Student: The target is a Nudix hydrolase domain-containing protein from Bacillaceae, and the binder is a nanobody.

Target sequence: MEKWSGSAAICINEYQQVLMVRSKDADLWAVPSGGMEAEETPEQCCIREVKEETGYHVQIIKPLYIKHANINGIQVKTYYFLAQAIGASQGIQDPDQLIEEKAWKFLADILKLNHMYPEDVDLLRFLIGM

Starting nanobody: EVQLQESGGGLVQAGGSLRLSCAASGSTIRRGVVGWYRQAPGKQREVVAVIISGGSINYVDSVKGRFTISRDNAKNTVYLQMNSLKPEDTAVYYCNVLYPGRGGKQEWGKGTLVTVSS

In silico complex, binder last:
């Protein structure tokens, strides 16, 4: 089975909020993420997906880890990065029309959200606590 | 929201062919993981064929060489060409689109029945 490869960005601002997105027609939240396009590096994918889903330009601070999952029998590999937003958002420009909302969330809110990937919550708690 | 509509199912004799179509609306499927799944009576839904967002295609072993998945991005449609059909291919066929890193959204079609008679 071929692997799906993509990237996810954990962006934390000076107020210890994490940049998160909500899916259209659902109350499910996640960090910005998406699939690598042809000839993209994981870093390039990460930067592009944050821009599309939130309107922020980011710079990559460092890689964090690679998440492995099996979804519908497909092996999914996601490169997680710590990233920093630069400047103001230019608005959501999601070509797939899958993202309804972006927001900066404090830890207290993150713990109350409905998460698409509940396993990410512990990583977010750890990173915010640093 | 993405909505998926399958068509092209029906009754066919063993050795015959069918072409399934899955038309998507509401969102483009170009960057999704799109695929066909099937569920025979009393069995779990299983993957048949998928197109990964990078363009790679994967088939379950039992259909390799007989089935071909394709995508027409201009029509926002995915197809399954089913040749050399066998009675064991009898199932309800579902299309699915998955966006693993975009909030994890996925959608299923309602299914189309394929019956292969001996």
């Amino acid at each position: 089975m071929e692997k799906w490869s993509g990237s996810a960005a954990i962006c934390i601002n000076e107020y210890q909020q994490v940049l998160m997105v909500r899916s259209k027609d659902a109350d499910l939240w996640a960090v910005p993420s998406g699939g690598m396009e042809a000839e993209e590096t994981p870093e390039q994918c990460c930067i592009r997906e944050v821009k599309e889903e939130t309107g922020y330009h980011v710079q990559i601070i460092k890689p964090l880890y690679i998440k492995h999952a099996n979804i519908n029998g497909i092996q999914v590999k996601t490169y997680y990065f710590l990233a920093q937003a630069i400047g103001a958002s230019q608005g959501i420009q999601d070509p797939d029309q899958l993202i309804e909302e972006k927001a900066w969330k404090f830890l207290a809110d993150i713990l109350k959200l409905n998460h698409m990937y509940p396993e990410d919550v512990d990583l977010l708690r750890f990173l915010i606590g640093m | 929201e993405v909505q998926l509509q399958e068509s092209g199912g029906g009754l066919v004799q063993a050795g015959g062919s069918l072409r399934l179509s899955c038309a998507a609306s509401g969102s483009t499927i170009r960057r999704g993981v799109v695929g066909w799944y099937r569920q025979a009576p009393g069995k779990q839904r299983e993957v048949v064929a998928v197109i990964i967002s990078g363009g790679s295609i994967n088939y379950v072993d039992s259909v390799k060489g007989r089935f071909t998945i394709s995508r027409d991005n201009a029509k926002n449609t995915v197809y399954l060409q089913m040749n050399s059909l066998k009675p064991e291919d009898t199932a309800v066929y579902y299309c699915n689109v998955l966006y693993p890193g975009r909030g994890g959204k996925q959608e299923w079609g309602k299914g189309t029945l394929v019956t292969v008679s001996s």

What is the site like?

Tutor: It combines acidic target residues, including E37, E49, E52 and D96, with strands bearing W4, V21 and I74, the loop residue N72, and the N-terminus. Numbering runs sequentially along each chain, with no antibody scheme. All structures and binding outcomes here are computed predictions rather than measurements.

Student: What happens with N96→H in the nanobody's CDR3?

Tutor: Predicted binding is about the same, so the starting design stays as the parent, the best so far on which mutations are made. Asparagine hydrogen bonds to target N72, whereas histidine only grazes it. New hydrogen bonds, from binder Y37 to the N72 backbone and from the binder's G103 backbone to target S23, may offset the loss.

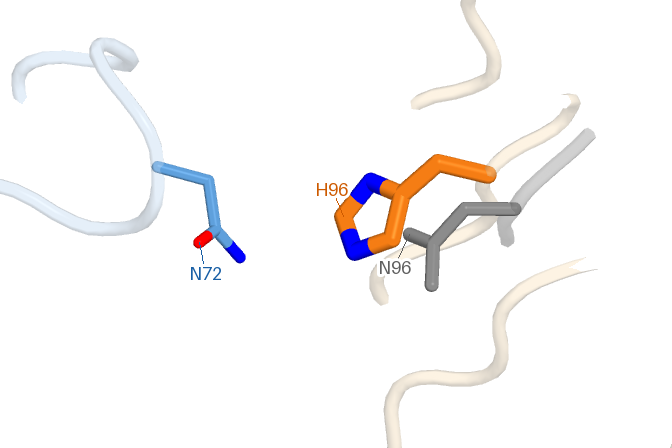
N96→H beside target N72, with the old side chain gray, the new one orange and target residues blue. Dashes in these pictures mark polar contacts in a single prediction; some don't hold up in repeat predictions, and the text doesn't count them.

Student: And Y99→L + P100→V, further along that loop?

Tutor: This design is predicted to bind worse, and it has no reliable pose. In the parent, Y99 rests on target L98, while P100 lies against target W4 and V76 and hydrogen bonds through its backbone to target Y117. Losing either the aromatic ring or proline's rigidity could be responsible.

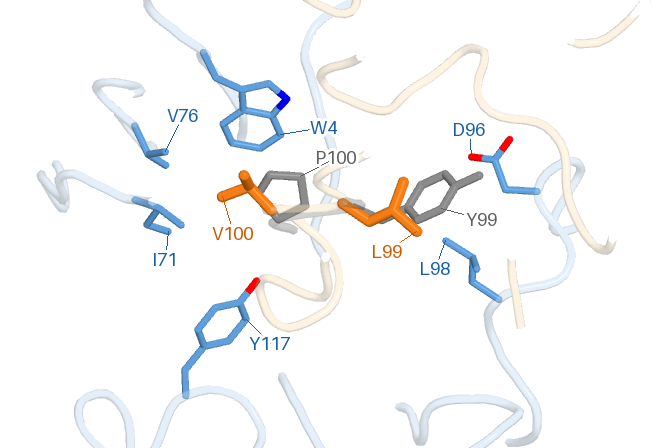
Y99→L + P100→V among target W4, I71, V76, D96, L98 and Y117.

Student: What about S53→N in CDR2?

Tutor: It is predicted to bind better and becomes the parent. Serine hydrogen bonds to target W4. Asparagine instead packs against W4 and hydrogen bonds to the backbone of target S5 and M36, probably because its amide reaches further than a hydroxyl. Binder I52 also gains contact with target K3.

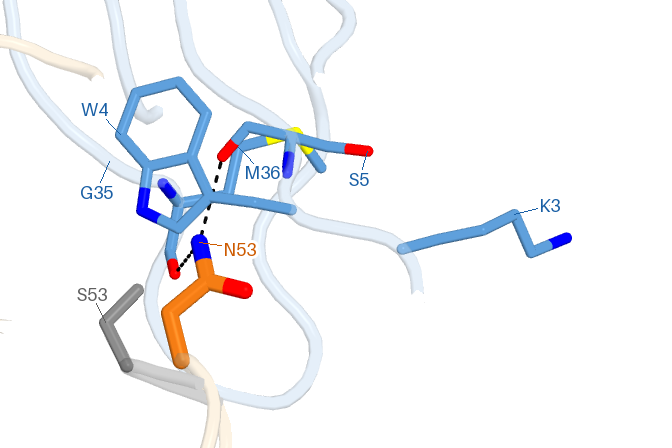
S53→N with target K3, W4, S5, G35 and M36.

Student: How does N53→D + N96→R fare?

Tutor: The pair is predicted to bind far worse, with no dependable placement on the target. Aspartate lacks the hydrogen bond donor of N53 and brings negative charge near target E37. Arginine adds bulk and charge where N96, in this parent, only brushes target N72. Either could do the damage.

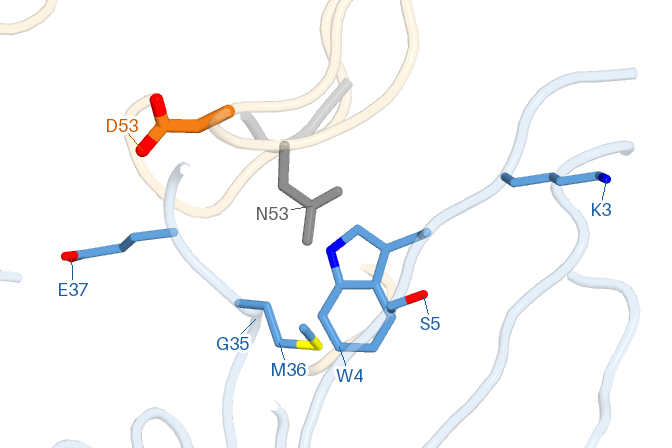
N53→D near target W4, S5, M36 and E37.

Student: What does R31→K + K105→N do?

Tutor: It leaves predicted binding roughly unchanged and is not kept. In CDR1, R31 forms salt bridges with target E37, E49, E52 and D96. Lysine retains these apart from E37, suggesting that positive charge does much of the work. In CDR3, asparagine gives up the K105 salt bridge to target D25 and finds no steady partner.

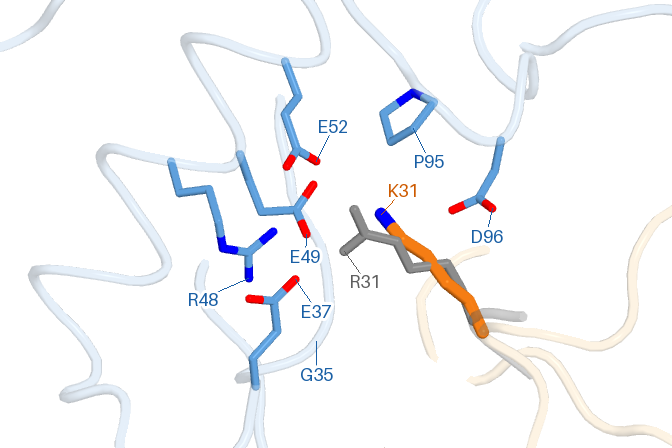
R31→K among target E37, R48, E49, E52 and D96.

Student: Suppose a CDR2 side chain is removed, with N58→G?

Tutor: The design is predicted to bind about as well as the parent, which stays. Packing on target E2 dwindles, and binder N53 loses its contacts with target W4, S5 and M36, while binder Y37 gains packing on target N72. The contacts don't readily explain why those losses cost so little.

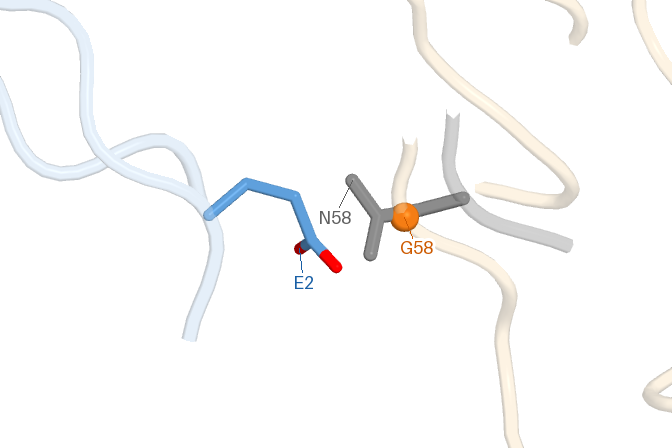
N58→G next to target E2.

Student: And N53→S + Q106→E?

Tutor: That design is predicted to bind far worse, and no credible pose emerges. Serine removes the amide that bonds to the backbone of target S5 and M36, and glutamate replaces a CDR3 glutamine that hydrogen bonds to target N72. The starting design docks with S53, so the new negative charge plausibly adds harm of its own.

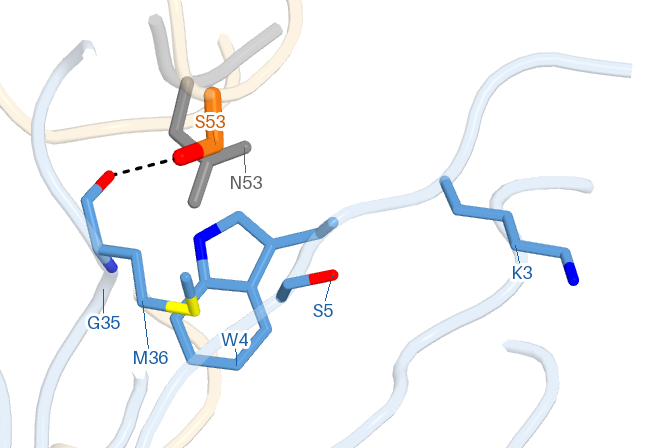
N53→S alongside target K3, W4, S5, G35 and M36.

Student: What comes of I52→L in CDR2?

Tutor: The prediction hardly moves, so the parent keeps isoleucine. Both side chains lie against target E2 and K3, as might be expected of similarly sized aliphatic groups. Nearby, binder S56 takes over from N58 in touching target E2.

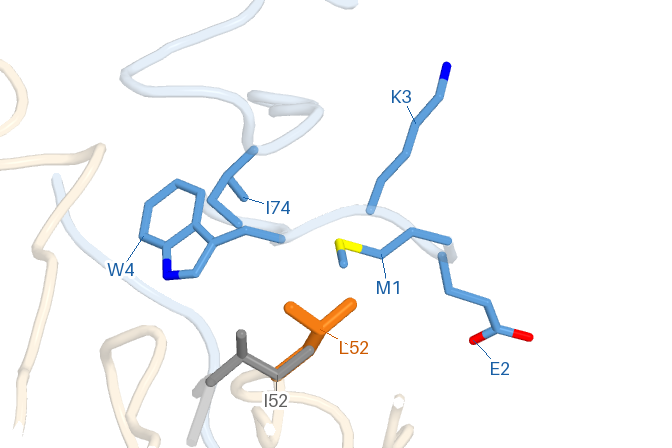
I52→L with target M1, E2, K3, W4 and I74.

Student: How about G103→M in CDR3?

Tutor: Predicted binding stays level, and the mutation is not carried forward. Glycine makes a backbone hydrogen bond to target Y117, whereas methionine reaches into a largely hydrophobic pocket of target V21, R22, S23, W29, A30, I99 and M116. However, binder P100 loses its bond to Y117, and binder R102 its packing on target L98. Disturbing the loop may cancel the benefit of filling the pocket.

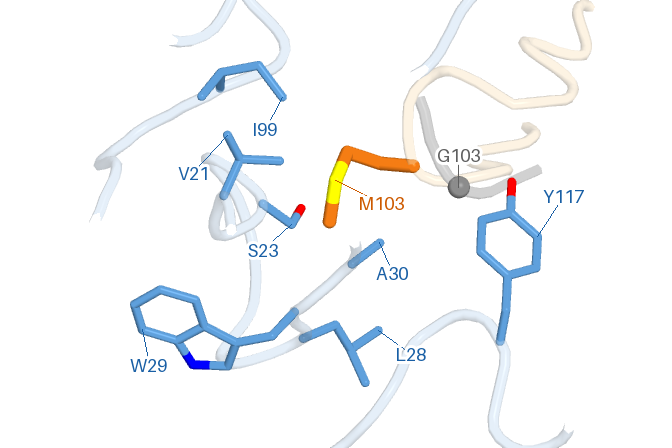
G103→M near target V21, S23, W29, I99 and Y117, with the old binder laid onto the new pose.

Student: What is the result of R31→D?

Tutor: The nanobody is predicted to bind far worse and lacks a convincing pose. Aspartate puts a negative charge where arginine pairs with target E37, E49, E52 and D96. Repulsion is the likely cause, and the nearby positive charge of target R48 apparently cannot compensate.

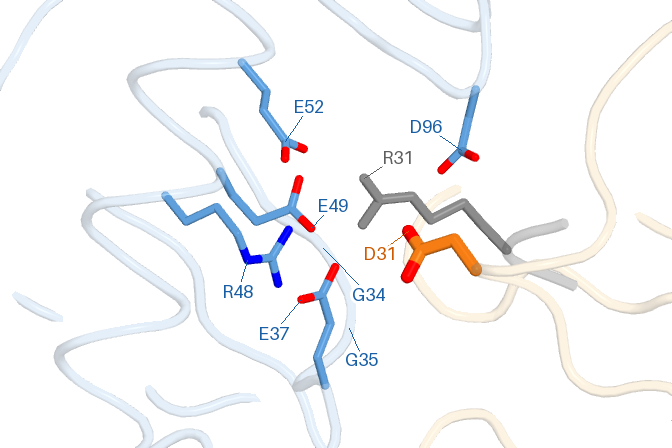
R31→D amid target E37, R48, E49, E52 and D96.

Student: And R31→S + V33→F, both in CDR1?

Tutor: Together they are predicted to bind far worse, again without a trustworthy pose. Serine cannot make arginine's salt bridges, and phenylalanine may be too large for the spot where valine meets target W4. This design cannot separate the two effects.

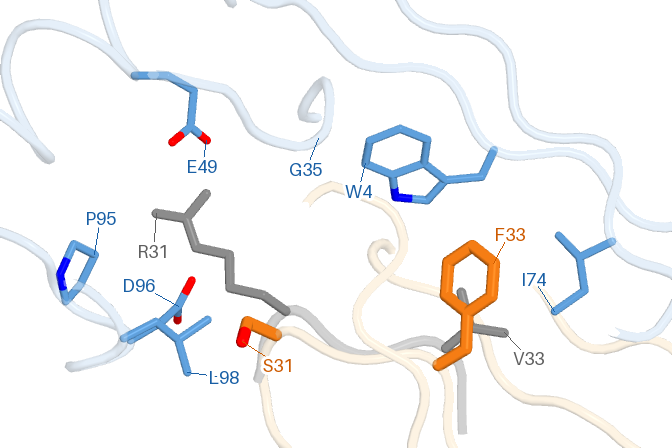
R31→S + V33→F with target W4, E49, I74 and D96.

Student: What does S56→R do in CDR2?

Tutor: With arginine, the design is predicted to bind better, making it the new parent. Serine has no stable contact here. Arginine lies along target E2, forms a salt bridge with it and hydrogen bonds to the backbone of target K3, so both length and charge seem useful. Binder N58 also gains packing on target M1 and a hydrogen bond to the E2 backbone.

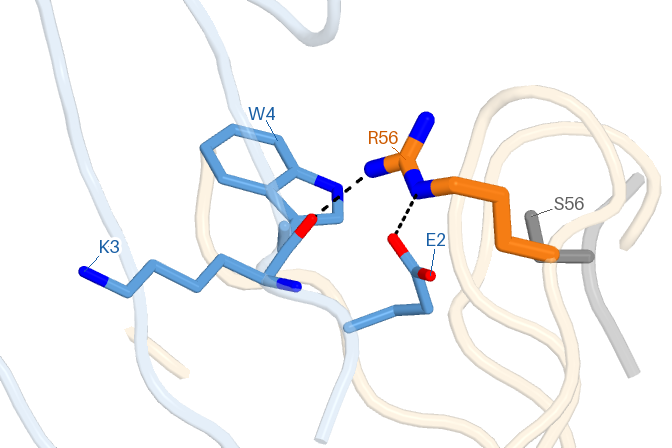
S56→R beside target E2, K3 and W4.

Student: How does G103→P + Q106→S compare?

Tutor: It is predicted to bind better, and both mutations are carried forward. Proline trades glycine's backbone bond to target Y117 for packing against target V21, R22, S23, L28, W29, A30, I99 and M116. Serine drops glutamine's hydrogen bond to target N72, and the salt bridges from binder R30 and K105 to target D96 and D25 go too.

Since methionine fills much the same pocket without a gain, proline's compact, rigid ring may suit the loop better. Neither mutation appears alone, though, so the credit belongs to the pair.

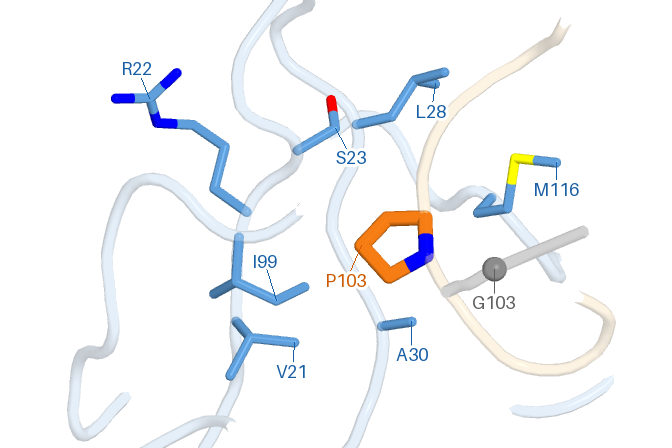
G103→P among target V21, R22, S23, L28, A30, I99 and M116, with the old binder laid onto the new pose.

Student: What about I52→F + Y59→N in CDR2?

Tutor: This combination is predicted to bind far worse. Phenylalanine still touches target K3 and W4 but leaves E2, and position 59 loses its faint contact with target M1. Binder N53 also loses its hold on target W4 and S5, and binder R56 its bond to K3. The bulky ring may displace its neighbours, although removing the tyrosine could also unsettle CDR2.

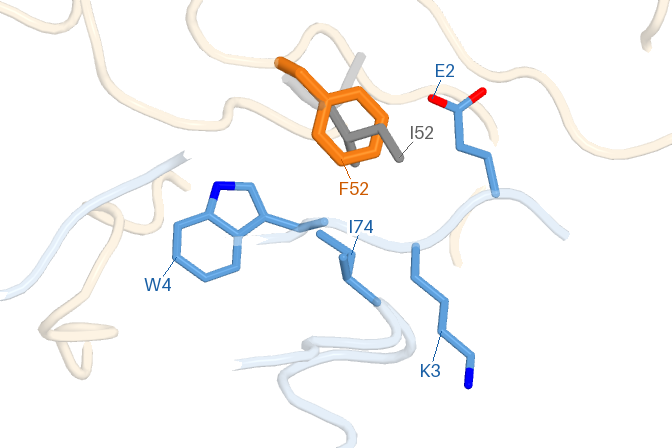
I52→F with target E2, K3, W4 and I74.

Student: And G101→Y in CDR3?

Tutor: Tyrosine there is predicted to bind far worse. Glycine's backbone hydrogen bonds to target S33 and Y117. Tyrosine keeps the Y117 bond, adds one to target D96 and packs against target W4, G34 and L98, but the S33 bond disappears. Binder Y37 and L98 also stop packing on target N72, and binder P103 on target W29. Making room for the ring probably shifts the loop, at a cost its new contacts cannot repay.

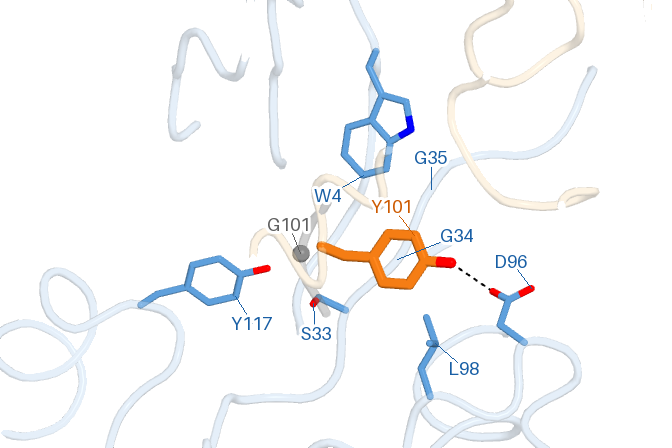
G101→Y among target W4, S33, G34, D96, L98 and Y117.

Student: What happens with N96→H + G104→S?

Tutor: The design is predicted to bind better and takes over as parent. Where asparagine skims target N72, histidine packs and hydrogen bonds with it. Serine, like the glycine it replaces, touches the target only lightly. Binder Y37 gains a hydrogen bond to the N72 backbone, and the binder's P103 backbone gains one to target S23, although binder R102 loses its salt bridge to target E52.

N96→H alone makes little difference in the starting design, so the gain may depend on S104 or on the mutations adopted in between.

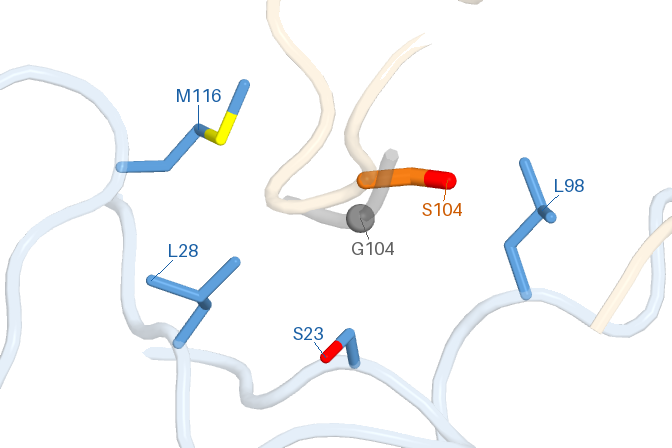
G104→S near target S23, L28, L98 and M116.

Student: How does R31→K + Y59→F turn out?

Tutor: It is predicted to bind far worse, with no reliable pose. The parent's R31 bridges the acidic cluster and rests on target P95 and D96, while Y59 scarcely reaches target M1. Lysine is tolerated alongside K105→N in an earlier parent, so the contacts don't explain a drop this large. The cause could be Y59→F, the changed background or the combination.

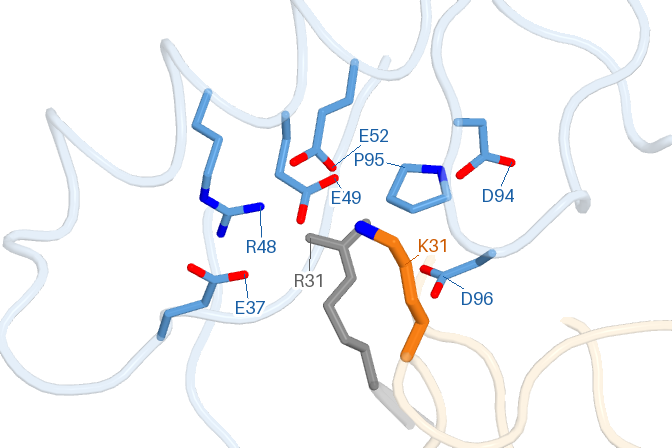
R31→K with target E37, E49, E52, P95 and D96, the variant laid onto the earlier design's pose.

Student: And V33→I in CDR1?

Tutor: Isoleucine is predicted to bind worse, so valine stays. Both sit against target W4 and I74, and the contacts show no reason for the difference. The extra carbon may crowd a snug fit.

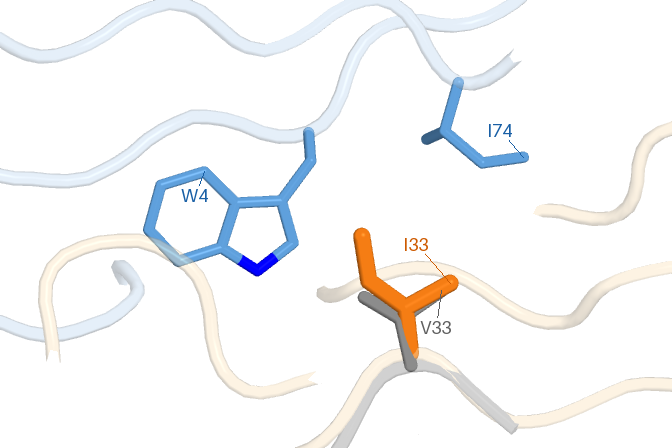
V33→I against target W4 and I74.

Student: Which design is best overall?

Tutor: The one carrying S53→N + S56→R + N96→H + G103→P + G104→S + Q106→S. It is predicted to bind far better than the start, and its interface is modelled with confidence.

Final nanobody: EVQLQESGGGLVQAGGSLRLSCAASGSTIRRGVVGWYRQAPGKQREVVAVIINGGRINYVDSVKGRFTISRDNAKNTVYLQMNSLKPEDTAVYYCHVLYPGRPSKSEWGKGTLVTVSS

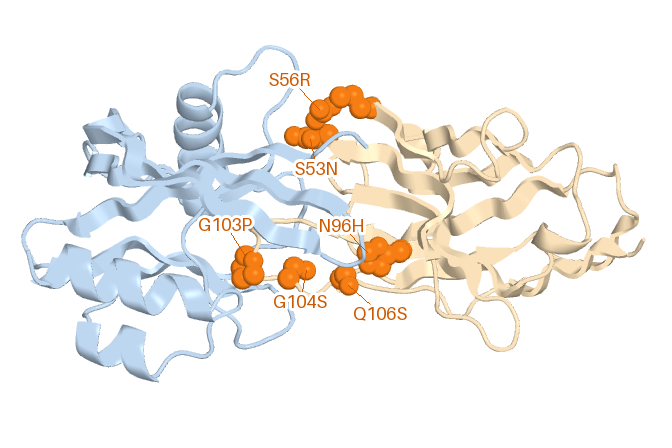
The whole final complex, with the target pale blue, the binder pale orange and side chains that differ from the start as orange spheres.

Student: So what does this target want from a binder?

Tutor: The predictions favor positive charge facing its acidic cluster, supplied by binder R31 and R102, though R102 is never varied. In CDR2, they favor an amide at 53 to reach the target backbone, arginine at 56 to pair with target E2, and an aliphatic residue at 52. Valine suits binder position 33, against target W4 and I74.

In CDR3, they favor keeping Y99, P100 and G101. Proline at 103 fills the hydrophobic pocket and histidine at 96 engages target N72, but their support comes from pairs, with S106 and S104 respectively.

The predictions argue against negative charge at binder position 31 and extra bulk at 33 or 101. Less certainly, since the evidence comes from paired mutations, they also disfavor acidic residues at 53 or 106, an aromatic ring at 52 and replacing Y59.